The target was a UBA domain-containing protein from Pentapetalae, possibly just one domain of it. The binding site lay on its C-terminal helices and adjoining loops, and the binder was an antibody Fv.

Target sequence: MSRQTSPGSSGDPIADKYITSGLNRDAVPLAVANFGDNPTKVREFADHYTRLRDMGFSSNAVGEALLMFDNDTEKALAYLLNNSS

Starting heavy and light chains: VH: EVQLVESGGDLVKPGGSLKLSCAASGFTSDDILMSWVRQTPDKRLEWVATILSSGDSIYYPDTVKGRFTISRDNAKNTLYLQMSSLKSEDTAMYYCTRTGLGGTRPNHGMAYWGQGTSVTVSS VL: NIMMTQSPSSLAVSAGEKVTMNCKSSQSLLNSNNNKNILAWYQQKPGQSPKLLIYWASTRESGVPDRFTGSGSGTDFTLTISSVQTEDLAVYYCHQSLRISDSTFGGGTKLEIK

In silico complex, binder last:
Amino acid sequence: MSRQTSPGSSGDPIADKYITSGLNRDAVPLAVANFGDNPTKVREFADHYTRLRDMGFSSNAVGEALLMFDNDTEKALAYLLNNSS
Amino acid sequence: EVQLVESGGDLVKPGGSLKLSCAASGFTSDDILMSWVRQTPDKRLEWVATILSSGDSIYYPDTVKGRFTISRDNAKNTLYLQMSSLKSEDTAMYYCTRTGLGGTRPNHGMAYWGQGTSVTVSS
Amino acid sequence: NIMMTQSPSSLAVSAGEKVTMNCKSSQSLLNSNNNKNILAWYQQKPGQSPKLLIYWASTRESGVPDRFTGSGSGTDFTLTISSVQTEDLAVYYCHQSLRISDSTFGGGTKLEIK
């Protein structure tokens, strides 16, 4: 999980599989670390991550919120909107 | 063509109840959140309720908490405000609002407002 | 709750003049999750609903003329109209929604055209 600085590679073959399939490269390592090689859960997490990123929230904030709320996007969003500064 | 249309405002006595509706139409994307905002006769604006898209995340100021209930029917694109234990201080024009079109900017401000529905609480 | 104070409460100017109005919050409005000041400006013309002019303190909403400029950060914010038009007769409100559970409006600034 620590090889997130390489373009197109996380240093994890499982994460690289999902990244090369088009999922968000910042989301996939977090998803794999928490859900393993579970295609459904990894894709759901990456989709939720992308939606929150498109709303303008930082990568770190989005990742933390989604993990805090077990990939519940609305609870993560409410946290991001309510716990600022 | 985007529209928010409030209805259900009326004259009611103190202690009474009233249910407001807001029909949303013409939007091409999902909302992120919808709110009720009221304007009192002195022209002050006061936020009264917010609900997020699933209907489960709901927020009120202390002034209405326990008396007002916001809800939504996503199949009908309709927002509701159930008001009970009404007081003279609740007299206002009630506006339905929605955040910005495009669905990706929840802190965008209230980009859409209806024309309002008038509630008067008087003996 | 975050208090919002607007000044002046009213002003009158001639068409073509520059107008500046102020909004002060009791706390910083900076959202650390997106680095935006969660401050909006609304225009309410007589007999109409409020209309969003500016969000994130300085970003103009689509369709708003470029004579409207928002500025400021933290606790001190300004709306400027560079050359007032007769159709700008309205009350202007600032609004904070830093937290979804705490949303407050300023008391408004009434702009009249002499």
């Amino acid at each position: 999980m620590s090889r997130q600085t390489s373009p197109g590679s996380s240093g994890d073959p499982i994460a690289d599989k999902y990244i090369t399939s088009g999922l968000n490269r910042d989301a996939v390592p977090l998803a794999v670390a928490n859900f393993g090689d579970n295609p459904t859960k990894v894709r759901e997490f990456a989709d939720h991550y992308t939606r929150l990123r498109d709303m303008g929230f930082s990568s770190n904030a989005v990742g933390e919120a989604l993990l805090m709320f077990d990939n519940d996007t609305e609870k993560a969003l409410a946290y991001l909107l309510n716990n600022s500064s | 063509e985007v529209q928010l249309v409030e209805s259900g405002g009326d004259l009611v006595k103190p202690g009474g109840s009233l249910k407001l509706s807001c029909a949303a139409s013409g939007f091409t994307s999902d909302d992120i959140l919808m709110s009720w905002v009221r304007q009192t006769p002195d022209k002050r604006l006061e936020w009264v309720a917010t609900i997020l898209s699933s209907g489960d995340s709901i927020y009120y100021p202390d002034t209405v908490k326990g008396r007002f209930t916001i809800s939504r029917d996503n199949a009908k694109n309709t927002l509701y405000l159930q008001m009970s234990s009404l007081k003279s201080e609740d007299t206002a024009m009630y506006y339905c609002t929605r955040t910005g079109l495009g669905g990706t900017r929840p802190n965008h401000g209230m980009a859409y407002w209806g024309q309002g529905t008038s509630v008067t609480v008087s003996s | 709750n975050i208090m919002m104070t607007q000044s002046p409460s009213s002003l009158a100017v001639s068409a073509g003049e520059k107008v500046t109005m102020n909004c002060k919050s009791s706390q910083s409005l900076l959202n650390s999750n997106n680095n935006k000041n969660i401050l909006a400006w609304y225009q309410q013309k007589p007999g109409q609903s409020p209309k969003l002019l500016i969000y994130w303190a300085s970003t103009r909403e689509s369709g708003v003329p470029d004579r409207f400029t928002g500025s400021g950060s933290g606790t001190d914010f300004t709306l400027t109209i560079s050359s007032v038009q007769t159709e700008d007769l309205a009350v202007y409100y600032c609004h904070q929604s830093l937290r979804i559970s705490d949303s407050t409006f300023g008391g408004g600034t009434k702009l009249e055209i002499k």

Structures and effects on binding were all computational predictions, not measurements. Numbering runs sequentially along each chain; antibody residues are marked heavy or light, and unmarked residues are the target's. Initially, heavy CDR-H2 met Glu74 and Ala78, heavy CDR-H3 touched Met55, light CDR-L1 lay by Phe57 and Leu80, and light CDR-L3 met Leu81, Asn82 and Ser84.

In the first trial, light N33F, in CDR-L1, was predicted to enhance affinity greatly. The asparagine had rested against Phe57, Ala61 and Leu80 and hydrogen-bonded to the backbone of Leu80 and Asn83. Phenylalanine gave up those bonds, kept the backbone pairing with Ser58 and extended the packing to Tyr79, Asn83 and Ser84. This largely hydrophobic patch apparently suited a nonpolar ring. The variant became the incumbent.

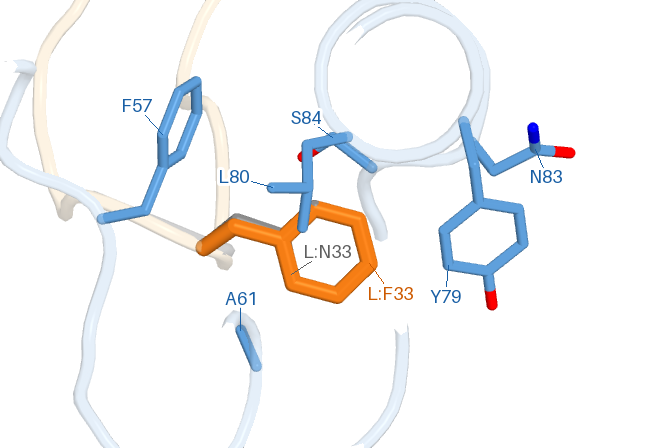
Light N33F beside Phe57, Ala61, Tyr79 and Leu80, with the old side chain gray, the new one orange and target residues blue. In every panel, a dashed line is a polar contact in that particular model; a bond that most other predictions lack is treated as absent in the text.

My read on heavy R105Y with light F33N was a large predicted loss in affinity. Heavy Arg105, in CDR-H3, had bonded to the Asp54 backbone, and the variant could not be placed reliably on the target. Removing the light Phe33 ring probably contributed, though the tyrosine's share was unknown.

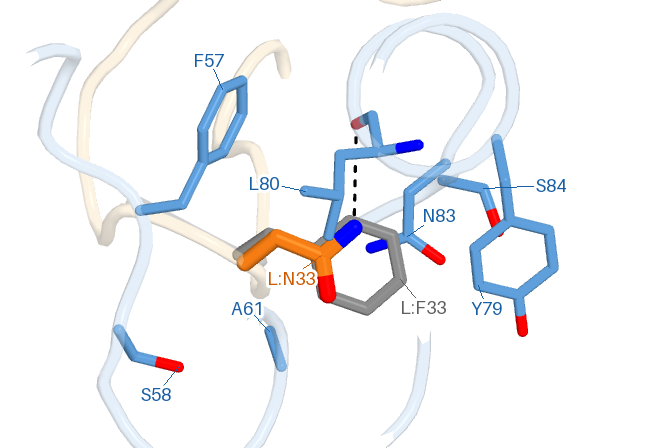
Light F33N with Phe57, Ser58, Ala61, Tyr79 and Leu80.

Heavy S53N/S54Y, in CDR-H2, was expected to impair binding severely. Both serines had hydrogen-bonded to Glu74 through backbone and side chain. In a different pose, the asparagine found no stable partner and the tyrosine lay against Ala78, Tyr79 and Asn82. The new packing apparently could not replace small hydroxyl groups at the carboxylate.

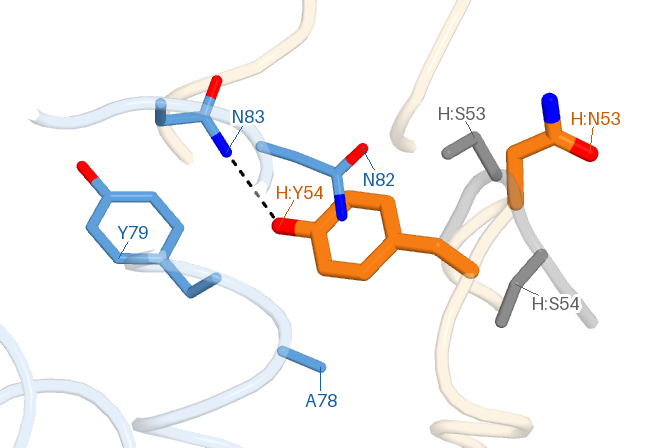
Heavy S53N/S54Y near Ala78, Tyr79, Asn82 and Asn83, with the old binder laid onto the new pose.

Light S101Y, in CDR-L3, performed worse than the incumbent in the predictions. Serine had bonded to Asn82 through both backbone and hydroxyl, whereas tyrosine only leaned on it. CDR-L1 also lost bonds to Ser84. The ring was probably too large to preserve the close polar fit.

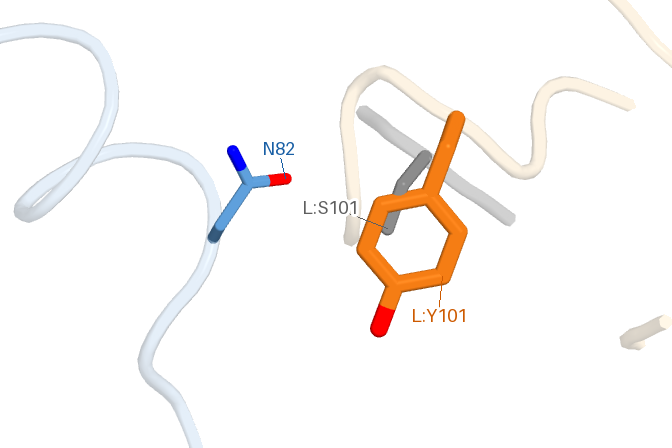
Light S101Y next to Asn82.

The calculations indicated that heavy L52D/S54N strongly disfavored complex formation. Leucine had rested against Glu74 and serine had bonded to it; the pose shifted, and neither replacement held a lasting contact. Repulsion between aspartate and glutamate was plausible, but the mutations were not tested separately.

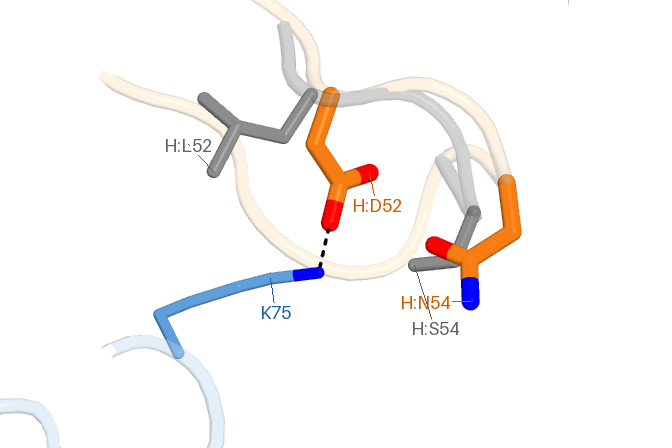
Heavy L52D/S54N with Lys75, the old binder laid onto the new pose.

Heavy S57T with light L98Q was computed to be roughly affinity-neutral and was not kept. In CDR-H2, threonine retained the serine's contact with Glu74 but not its hydrogen bond. In CDR-L3, glutamine settled against Ser84, which leucine had only grazed, while CDR-L1 lost contacts there. These changes may have been minor or may have offset each other.

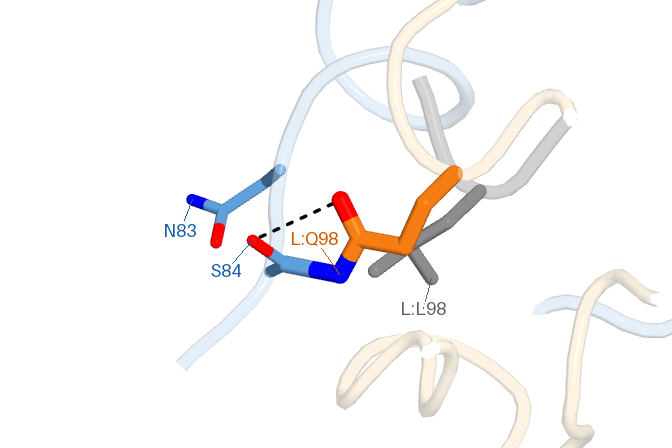
Light L98Q with Asn83 and Ser84.

Light L98D/I100H looked like a large loss in predicted affinity. Light Leu98 had been peripheral, but light Ile100 had lain against Leu81 and Asn82 and bonded to both through its backbone. The variant had no dependable binding geometry. Disturbing that closely fitted position was a plausible cause, as was the added charge.

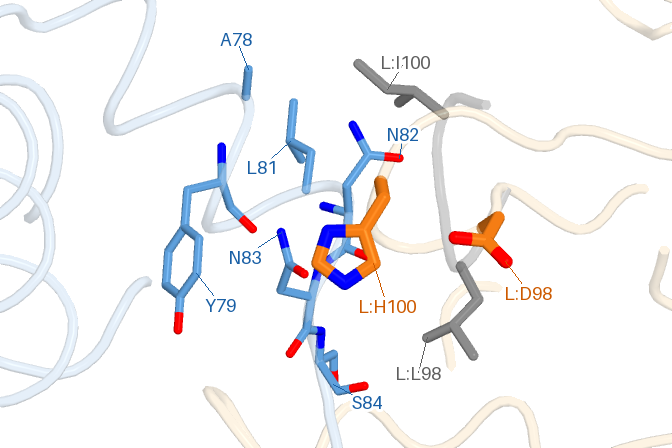
Light L98D/I100H laid onto the earlier design's pose, near Leu81, Asn82, Asn83 and Ser84.

Light L98N alone was expected to impair binding. Where leucine had brushed Leu81 and Ser84, asparagine lay against Asn83, and the backbone bond from light Leu30 moved from Ser84 to Asn83. CDR-L1 lost other Ser84 contacts too, but it had also done so in the neutral trial containing light L98Q, so the contacts did not fully explain the decline.

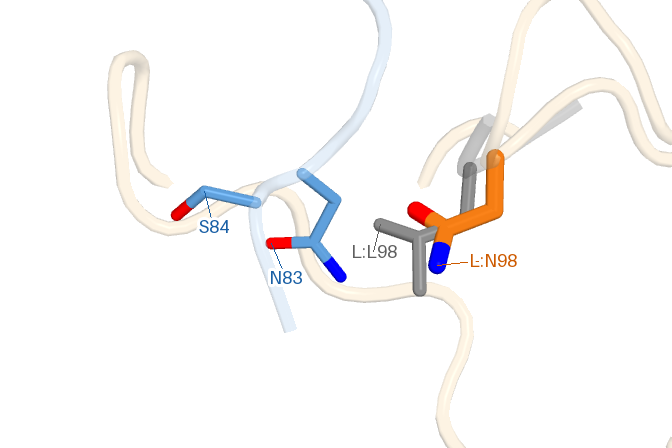
Light L98N with Asn83 and Ser84.

Heavy R105D was modelled as on par with the incumbent and was not adopted. It traded arginine's bond to the Asp54 backbone for contact with Met55, and CDR-L1 lost bonds to Leu80 and Ser84. Tolerance of a charge reversal suggested that the arginine was dispensable.

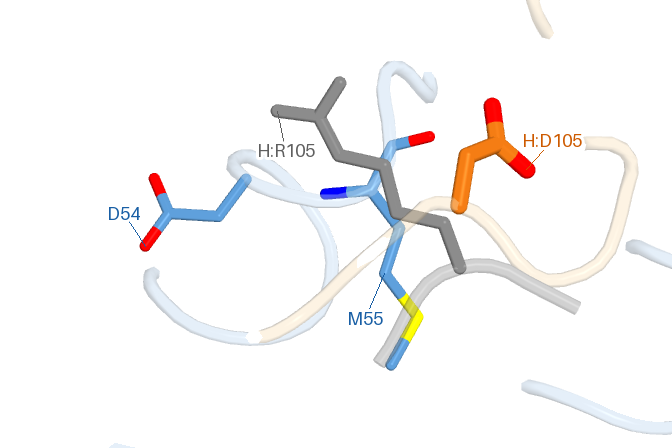
Heavy R105D with Asp54 and Met55.

By the calculations, light I100A strongly disfavored complex formation. No convincing arrangement of the complex remained. Alanine could in principle make the same backbone bonds as isoleucine, so the likely cause was the loss of side-chain bulk against Leu81 and Asn82.

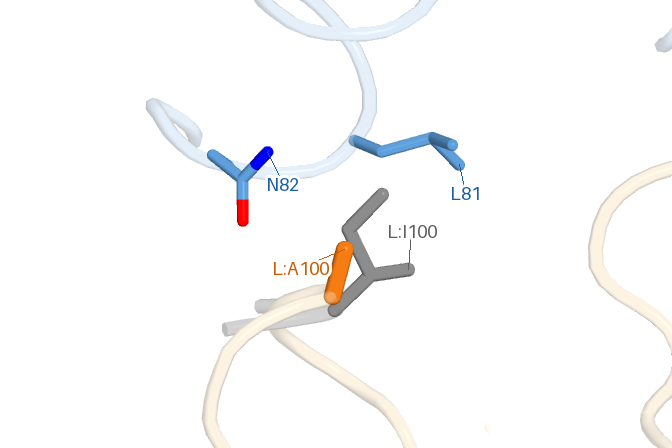
Light I100A with Leu81 and Asn82.

Heavy S57N with light R99Q was predicted to reduce affinity. Asparagine preserved the serine's bond to Glu74, and glutamine, like arginine, lay against Asn82. The visible change came in CDR-L1, which lost Ser84 contacts as light Ser32 bonded to Asn83. The mutated residues' own contacts offered no explanation.

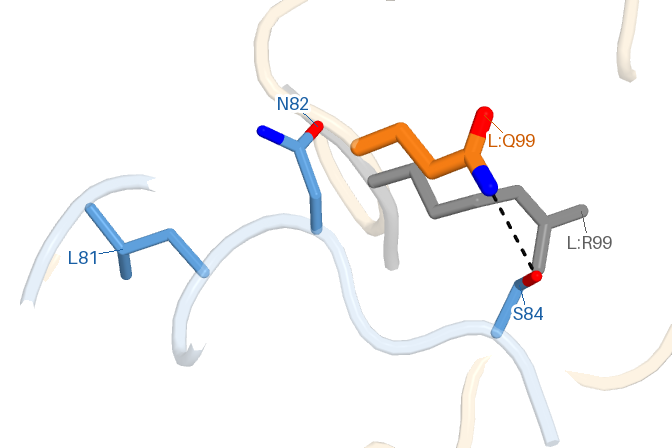
Light R99Q with Leu81, Asn82 and Ser84.

I read heavy S57Y/R105D as a probable gain in computed affinity. Tyrosine gave up the serine's bond to Glu74 but stretched along the helix over Glu74, Lys75 and Ala78, while aspartate again exchanged the Asp54 bond for contact with Met55. Heavy Leu52 reached Leu81, though heavy Asp56 came close to the like-charged Glu74. Since heavy R105D alone had been neutral, the tyrosine's broader coverage probably supplied the gain. Both mutations entered the incumbent.

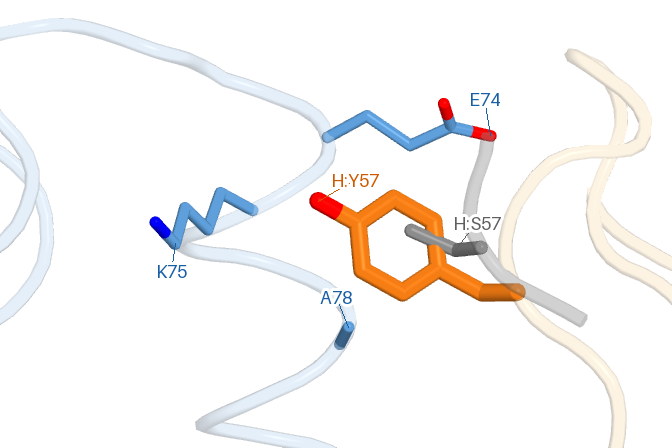
Heavy S57Y with Glu74, Lys75 and Ala78.

Light F33H was expected to impair binding severely. Histidine still touched Phe57, Ala61, Tyr79 and Leu80 and added a bond to the Leu80 backbone, but no longer covered Asn83 or Ser84. Heavy Tyr57 also lost Ala78. As with the original asparagine, a polar group seemed a poor substitute for phenylalanine in this patch.

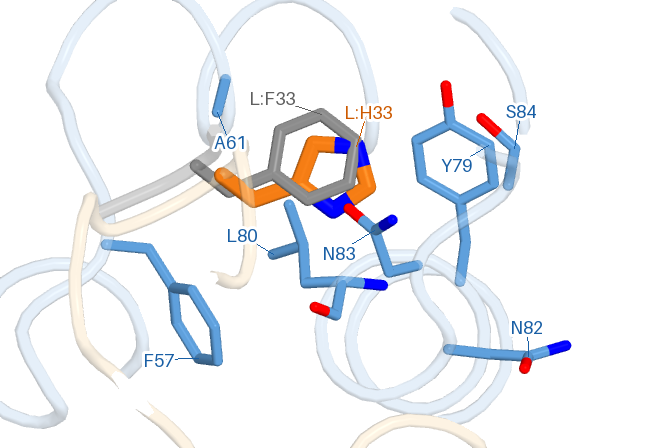
Light F33H with Phe57, Ala61, Tyr79, Leu80, Asn83 and Ser84.

Heavy S54D/D105S performed far worse than the incumbent in the predictions. Heavy Ser54 had bonded to Glu74 and heavy Asp105 had touched Met55; the variant's position on the target was left uncertain. I suspected the carboxylate introduced beside Glu74, although neither mutation was isolated.

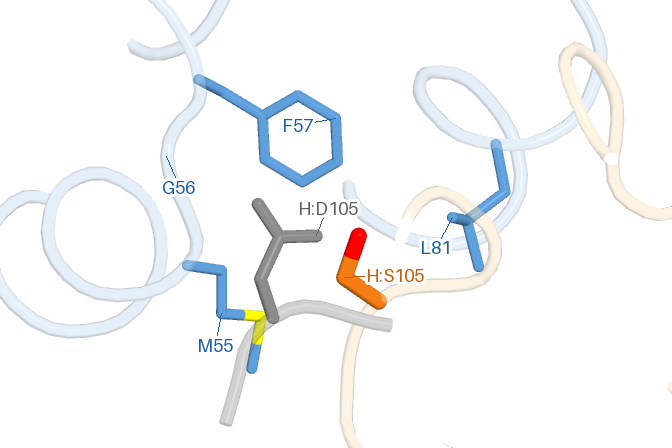
Heavy D105S laid onto the earlier design's pose, with Met55, Gly56, Phe57 and Leu81.

The calculations indicated that heavy Y59W with light I100Q favored complex formation. In CDR-H2, tryptophan pressed against Ala78 and Asn82, which tyrosine had scarcely reached. Glutamine kept isoleucine's packing and backbone pairing with Leu81, and its backbone bonded to Asn82 where isoleucine had packed. Heavy Leu52 shifted from Leu81 to Leu77, and heavy Asp56 no longer crowded Glu74. Credit could not be divided, but glutamine apparently supplied enough bulk where alanine had not. This variant became the incumbent.

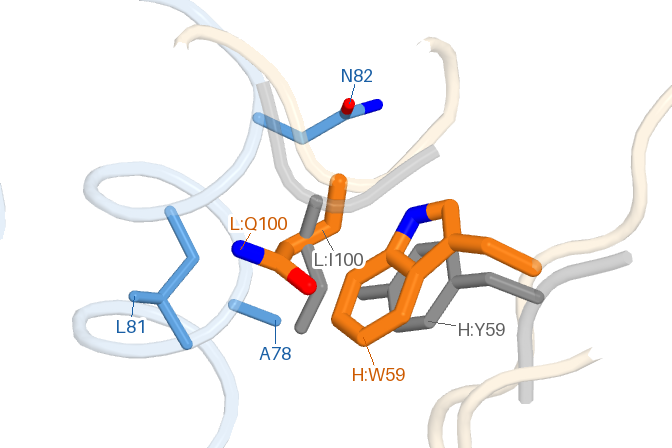
Heavy Y59W and light I100Q with Ala78, Leu81 and Asn82.

Heavy S53T with light S101G was predicted to reduce affinity sharply. At heavy position 53, threonine merely grazed Glu74, as serine by then did. Glycine lost the light Ser101 bonds to Asn82, while heavy Trp59 left Ala78 and light Ser32 lost its bonds to Ser84. The missing hydroxyl and added flexibility made glycine the likelier cause, though this was not tested alone.

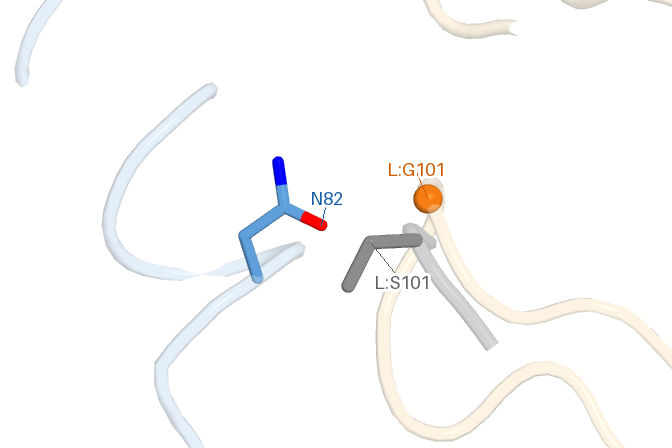
Light S101G next to Asn82.

The best design overall carried heavy S57Y/Y59W/R105D and light N33F/I100Q. It had a confidently modelled interface and was predicted to bind far better than the start.

Final sequences: VH: EVQLVESGGDLVKPGGSLKLSCAASGFTSDDILMSWVRQTPDKRLEWVATILSSGDYIWYPDTVKGRFTISRDNAKNTLYLQMSSLKSEDTAMYYCTRTGLGGTDPNHGMAYWGQGTSVTVSS VL: NIMMTQSPSSLAVSAGEKVTMNCKSSQSLLNSFNNKNILAWYQQKPGQSPKLLIYWASTRESGVPDRFTGSGSGTDFTLTISSVQTEDLAVYYCHQSLRQSDSTFGGGTKLEIK

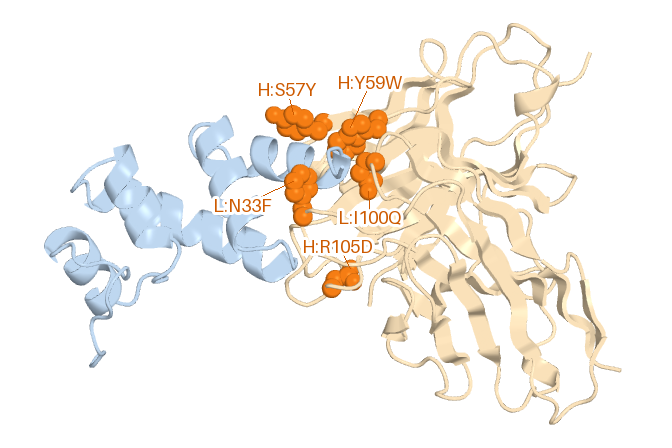
The whole final complex, with the target pale blue, the binder pale orange and side chains that differ from the start as orange spheres.

The predictions favored, most clearly, phenylalanine at light 33, covering Phe57, Ala61, Tyr79 and Leu80. They also favored large aromatics along the helix from Glu74 to Asn82: tyrosine at heavy 57 and, with less direct evidence, tryptophan at heavy 59. Light 100 needed a substantial side chain against Leu81, either isoleucine or glutamine. Serines suited the close hydrogen bonds, heavy 54 to Glu74 and light 101 to Asn82, with heavy Leu52 lying along the helix. In the final model, heavy Leu101 and heavy His108 covered Met55 and heavy Asp31 formed a salt bridge with Arg51, but none of these was varied. Heavy 105 accepted either charge.

The predictions argued against polar residues at light 33, alanine at light 100, asparagine at light 98 and replacing light Ser101. On the evidence of paired mutations only, they also disfavored replacing heavy Ser54 or placing acidic side chains at heavy 52 or 54, beside Glu74.